Nanobody variants against a Eubacteriales GTP pyrophosphokinase

The target is GTP pyrophosphokinase from Eubacteriales.

Target sequence: MLEKAIEIAVEAHRGQIDKAGKEYILHPMRVMLRGRNDTEMIVGILHDVVEDTPITIDMLRLEGFSEDILTAIECVTKRRGESYGTFIDRVLTNPLATQVKLYDMEDNMNRDRIPYPTPKDEARFRKYEKYHKVILQQLKEYQKAGLI

Starting nanobody, numbered sequentially along the chain: QVQLQESGGGLVQPGGSLRLSCAASGFTSSIPMYGWFRQAPGKEREFVAASFARISLTNYADSVKGRFTISTDNAKNTVYLQMNSLNSGDTAVYYCAAQVTPYKTMDTEEAFDYWGQGTQVTVSS

Structure prediction before any mutation:
């Protein structure tokens, strides 16, 4: 399933470009490589596929991905009109989604550094720092509970 | 010059079948996604089917699901529409479309950058 997930992500993100002008697929690839097992790697490589491409959860189900993978992907897919805080609250309900979101956020924090940040850039970084702490705290609770 | 050229349209009896082809030429890179749309007289152009070119992920309009099949031949830069069990409601001009600029949907006209001239399909009643 991991190789299939990589193939889907590469084709689904084909032609997408990040803020630095690089192939967007490189971001989900870096997130995938943080994964500690196949499940984290699959959710990592697919985490933006539903959000940023025409691919749906139902299409992924038909490809044979397990429901725990699909639930985690759904949790990390921000909904239209949803506040970022509400989105993170939903992510935090799922241990797999929470772990993958940590990898995603840390990649965004590193990738989005720019030499001359605008006020919008600074607000984005403050949001990252706030929610990075929230995610780390939740992962500590999951670790205490034996869920990760 | 970028072109999409449809072929395979024509007159067919109800219950019959047709296979449409669309050849893409002049593209500098691989085409990520193909689509088929149709426009009946006096109606808006509507989505029929779409597929990623290199992975088997497809979407169909409800009115054609189970009767029509989209497929691709990447070596020929060609997309096909196999149309079975045709009825008078399928009478339309069928347009091939190609995406090169990423978009979030596959069932809207905005998802596609290039369009063919269309091929007429007529199902006699």
């Amino acid at each position: 399933m991991l190789e299939k997930a990589i193939e889907i992500a590469v084709e689904a993100h084909r032609g997408q470009i990040d803020k630095a002008g690089k192939e967007y697929i490189l971001h989900p690839m870096r997130v995938m490589l943080r994964g500690r097992n196949d499940t984290e790697m699959i959710v990592g490589i697919l985490h933006d596929v539903v959000e940023d491409t025409p691919i749906t959860i139902d299409m992924l189900r038909l490809e044979g991905f397990s429901e725990d993978i699909l639930t985690a992907i759904e949790c990390v897919t921000k909904r239209r009109g949803e506040s970022y805080g509400t989105f993170i609250d939903r992510v935090l309900t799922n241990p797999l989604a929470t772990q993958v979101k940590l990898y995603d956020m840390e990649d965004n924090m590193n990738r989005d550094r720019i030499p001359y940040p605008t006020p919008k850039d600074e607000a984005r970084f403050r949001k990252y720092e706030k929610y990075h702490k929230v995610i780390l705290q939740q992962l500590k609770e999951y670790q205490k509970a034996g869920l990760i | 010059q970028v072109q999409l050229q449809e072929s395979g349209g024509g007159l067919v009896q109800p219950g019959g079948s047709l296979r449409l082809s669309c050849a893409a030429s002049g593209f500098t890179s691989s085409i990520p996604m193909y689509g088929w749309f149709r426009q009946a007289p006096g109606k808006e152009r509507e989505f029929v089917a779409a597929s990623f070119a290199r992975i088997s992920l497809t979407n169909y309009a409800d009115s054609v699901k189970g009767r029509f099949t989209i497929s691709t031949d990447n070596a020929k830069n060609t997309v096909y529409l196999q149309m079975n069990s045709l009825n008078s409601g399928d009478t339309a001009v069928y347009y091939c479309a190609a995406q090169v600029t990423p978009y979030k949907t596959m069932d809207t006209e905005e998802a596609f950058d290039y369009w063919g001239q269309g091929t007429q399909v007529t199902v006699s009643s």

All structures and outcomes here are computed predictions, and none has been tested experimentally.

The first candidate carries L57V in CDR2 and is predicted to bind far more weakly than the start. Binder Leu57 rests against target Ile55 and the helix residue Glu63. Valine is shorter and branches nearer the backbone, so it may fail to reach this patch, although the variant cannot be placed reliably enough to tell. The start remains the running best.

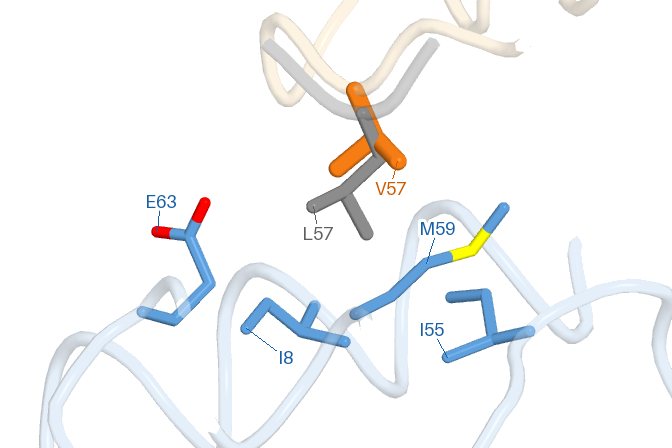
L57V laid onto the earlier design's pose, with the old side chain gray, the new one orange and target Ile8, Ile55, Met59 and Glu63 blue. Each close-up shows one of several predicted models, with close polar atoms joined by dashes; the description keeps to bonds found in a majority of the models.

With P102L in CDR3, predicted binding is much weaker, and the edit is dropped. Binder Pro102 lies against Gly15 and Gln16 in a target loop, whereas the leucine variant has no dependable binding mode. A compact ring that also restrains the backbone may suit this spot better than a larger, flexible side chain.

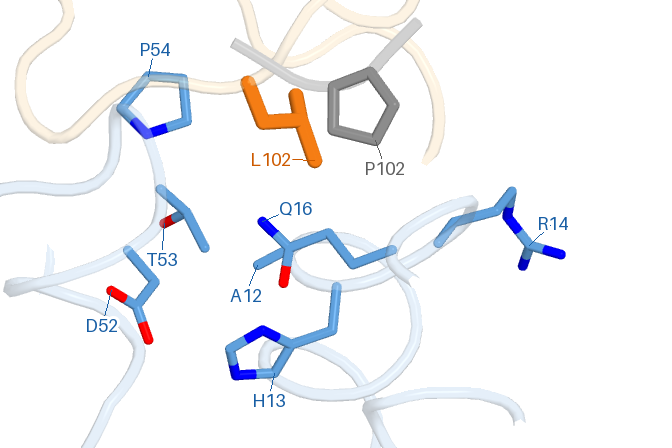
P102L near target Ala12, Arg14, Gln16 and Asp52.

The CDR2 edit I55Y is predicted to bind far more weakly and is not kept. Binder Ile55 sits against Glu7 and Glu11 on a target helix, probably using the nonpolar stems of those side chains. A tyrosine ring could be too bulky there, but its placement is uncertain.

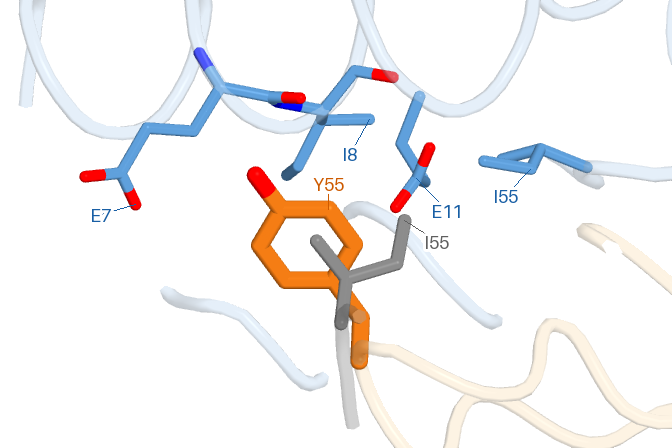
I55Y with target Glu7, Ile8, Glu11 and Ile55.

The L57Y candidate is predicted to bind much more weakly, so leucine stays. No trustworthy arrangement emerges to show what replaces its packing on target Ile55 and Glu63. Since both a smaller and a larger residue do poorly, leucine's particular shape seems to matter.

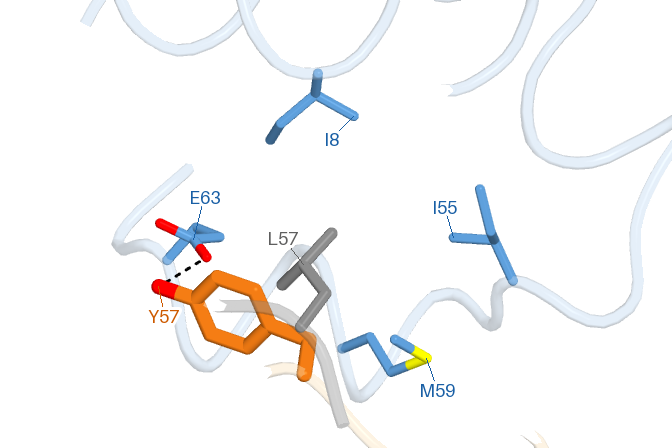
L57Y with target Ile8, Ile55, Met59 and Glu63.

Y103A, in CDR3, is predicted to bind more tightly and becomes the running best. Binder Tyr103 only grazes target Thr53 and Pro54, and alanine makes similarly faint contact with those two and Asp52. These contacts do not explain the gain. Removing a large ring that contributes little may let CDR3 settle more easily.

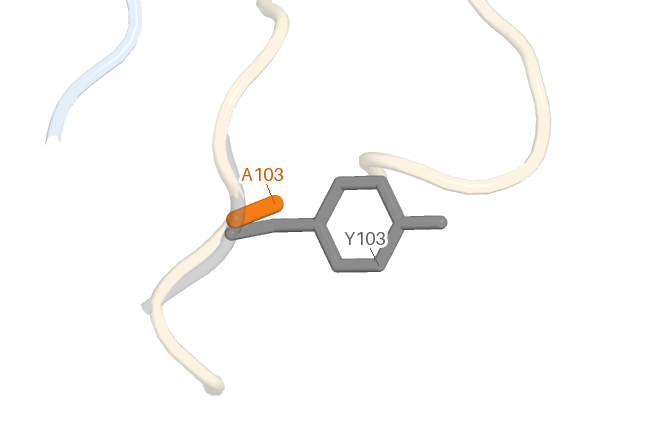
The old and new side chains of Y103A.

On the Y103A background, the neighbouring edit K104Y makes predicted binding far weaker and is discarded. Binder Lys104 hydrogen-bonds to the backbone of target Glu51 and leans on Asp52, while the tyrosine variant's position is unresolved. A flexible, positively charged side chain plausibly suits this acidic loop better than a neutral ring.

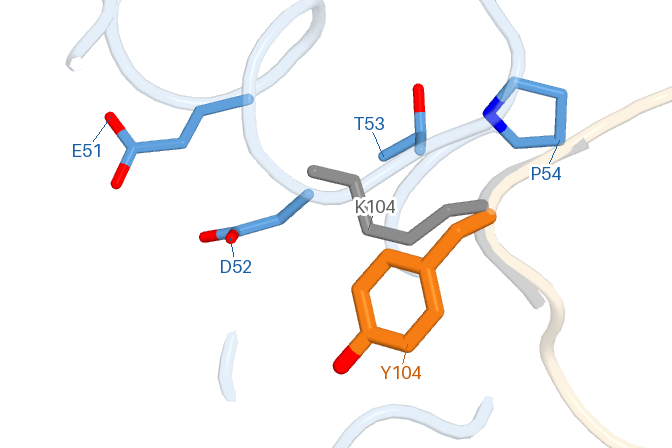
K104Y beside target Glu51, Asp52, Thr53 and Pro54.

The P102N candidate is predicted to bind more weakly than the running best, which stands. Proline touches both Gly15 and Gln16 of the target, and asparagine retains only Gln16. The polar amide appears to be a poorer match for this surface than the ring.

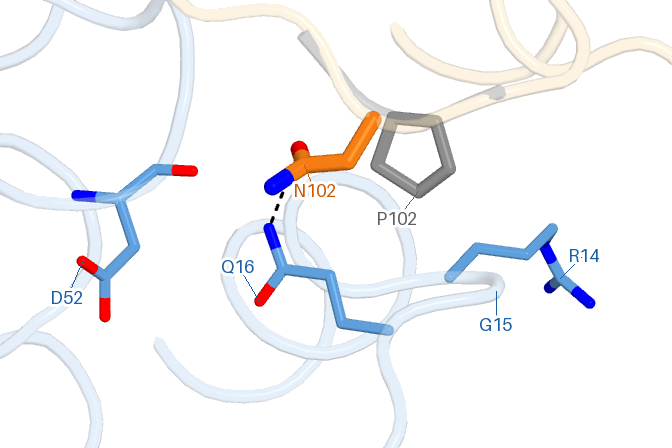
P102N with target Arg14, Gly15, Gln16 and Asp52.

N59W, in CDR2, is predicted to bind more weakly and is set aside. Binder Asn59 contacts target Met59, and tryptophan reaches both Met59 and Pro54. Elsewhere, binder Leu57 picks up target Met59, but binder Phe52 loses target Pro54. The large indole may therefore gain its contacts by disturbing packing that was already useful.

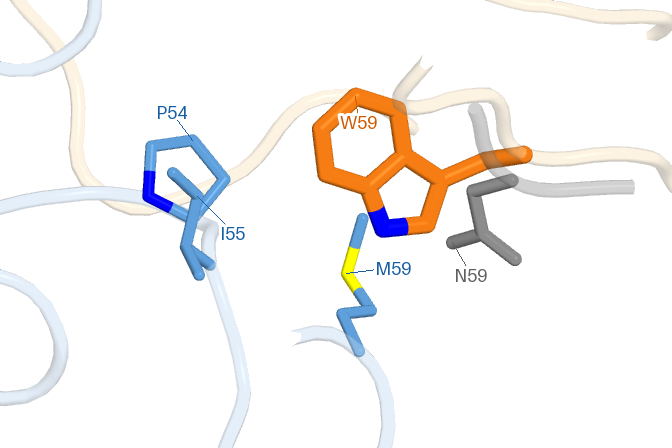
N59W with target Pro54, Ile55 and Met59.

Adding P102H to the Y103A design gives much weaker predicted binding, and proline is retained. The variant cannot be positioned with confidence, so nothing shows whether histidine keeps the contacts with target Gly15 and Gln16. Loss of proline's compact shape or rigidity is again a possible cause.

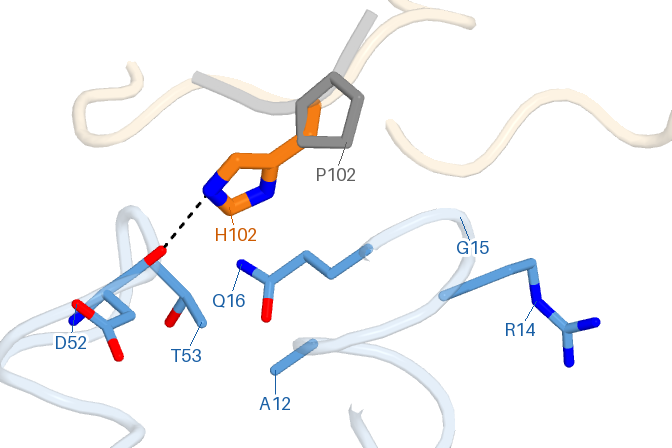
P102H among target Ala12, Arg14, Gly15, Gln16, Asp52 and Thr53.

The CDR1 edit P32L is predicted to bind more tightly and joins Y103A in the running best. Both proline and leucine lie against target Arg14, but binder Arg54 now packs on that residue too. Leucine may cover the arginine's nonpolar stem better, or freeing the CDR1 backbone may let nearby side chains adjust.

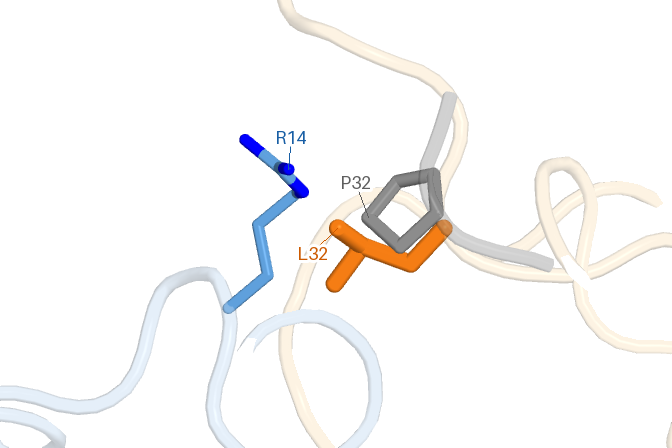
P32L beside target Arg14.

P102H, now combined with P32L/Y103A, is predicted to bind more weakly and is not carried forward. Histidine keeps target Gln16, adds Thr53 and hydrogen-bonds to the backbone of Asp52, while giving up Gly15. The new interactions apparently do not make up for proline's fit or its restraint on the loop.

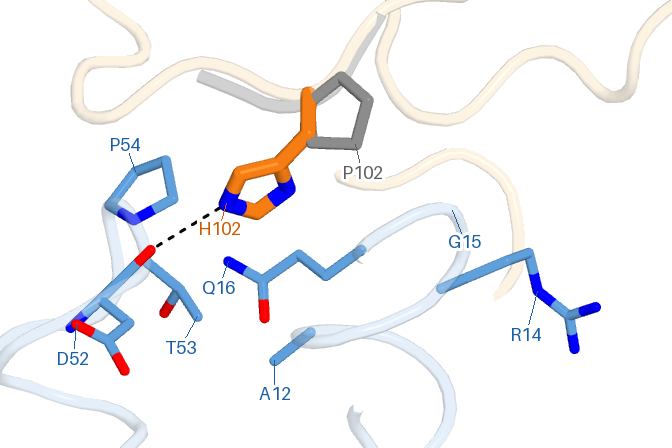
P102H with target Gly15, Gln16, Asp52, Thr53 and nearby residues.

For N59I, the prediction is weaker binding, leaving the running best unchanged. Where asparagine touches target Met59, isoleucine touches Met59, Leu62 and Glu63, but the nanobody sits differently on the target. As with tryptophan, a more hydrophobic residue makes wider contact while altering the rest of the interface, which may cost more than it brings.

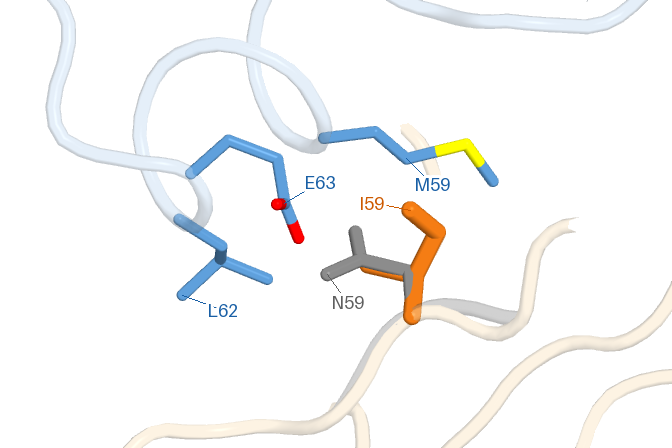
N59I with the old binder laid onto the new pose, showing target Met59, Leu62 and Glu63.

On the P32L/Y103A background, P102N is predicted to bind more weakly, so proline stays. Asparagine trades the packing on target Gly15 and Gln16 for a hydrogen bond to the backbone of Arg14. Every substitution tried here has lost ground, which suggests that proline's shape and stiffness matter more than an added polar bond.

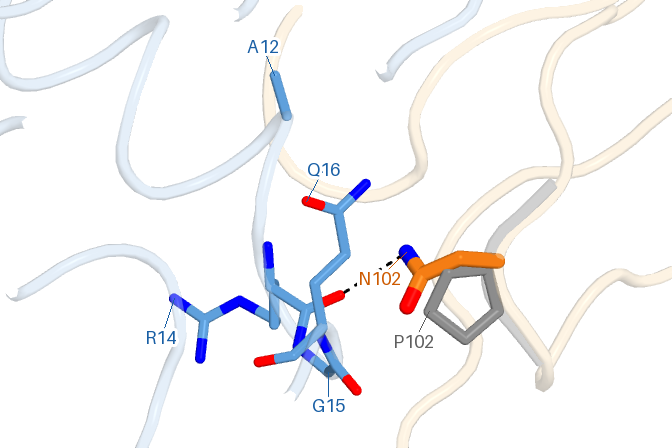
P102N with target Ala12, Arg14, Gly15 and Gln16.

The candidate with F52P in CDR2 is predicted to bind far more weakly and is dropped. Binder Phe52 covers target Pro54 and Ile55, whereas proline holds no consistent contact with the target. The edit probably leaves this hydrophobic patch uncovered and may also distort the CDR2 backbone.

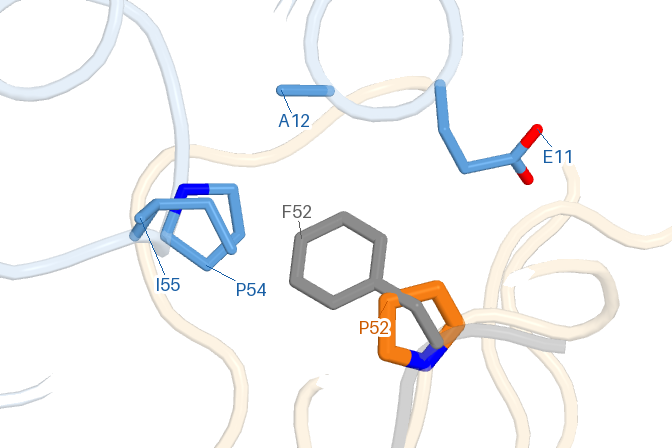
F52P with target Glu11, Ala12, Pro54 and Ile55.

M33L, in CDR1, is predicted to bind more tightly and is kept. Methionine and leucine each only brush target Pro54, so direct contact offers no explanation. The less flexible leucine might help support the binding loops from within the nanobody.

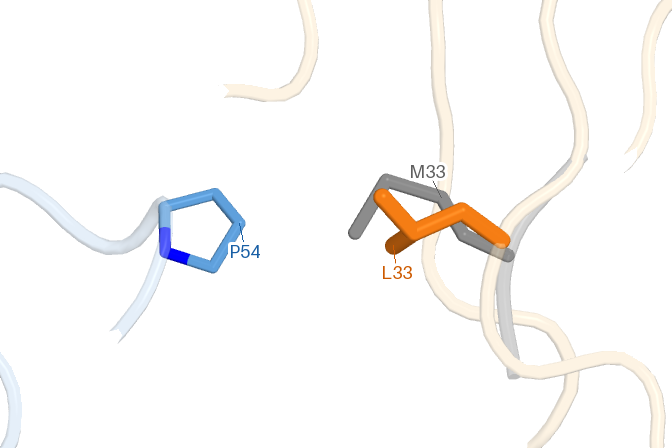
M33L near target Pro54.

The best design overall is P32L/M33L/Y103A. It is predicted to bind far more tightly than the start, and its interface is modelled with confidence.

Final sequence: QVQLQESGGGLVQPGGSLRLSCAASGFTSSILLYGWFRQAPGKEREFVAASFARISLTNYADSVKGRFTISTDNAKNTVYLQMNSLNSGDTAVYYCAAQVTPAKTMDTEEAFDYWGQGTQVTVSS

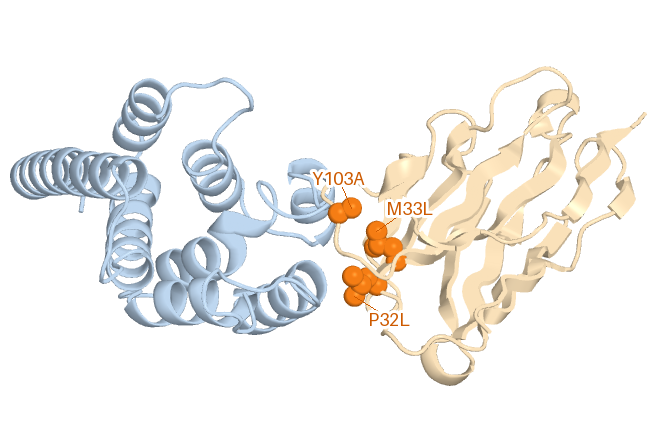
The whole final complex, with the target pale blue, the binder pale orange and the P32L/M33L/Y103A side chains as orange spheres.

Against this target, the predictions favor closely fitted nonpolar side chains in CDR2. Binder Phe52 supplies an aromatic ring against target Ile55, and binder Ile55 supplies a branched aliphatic group against target Glu7 and Glu11. Binder Leu57 spans target Ile8, Ile55 and Glu63, where neither valine nor tyrosine substitutes well. Alongside them, binder Arg54 packs on target Glu11 and Arg14 despite sharing the latter's charge, and the small, polar binder Asn59 is preferred over tryptophan or isoleucine next to target Met59.

In CDR3, the predictions favor proline at 102 against target Gly15 and Gln16, and lysine at 104 beside target Asp52. Binder Met106 covers target Pro54 and Met59, although it, like Arg54, is not varied here. The predicted gains come from leucine at binder position 32, against target Arg14, and from leucine at 33 and alanine at 103, which hardly touch the target. The edits to avoid are those that remove Phe52 or Pro102, resize Leu57, or put tyrosine at binder position 55 or 104. An extra contact or hydrogen bond is not enough reason to keep an edit when existing packing is lost or the pose shifts.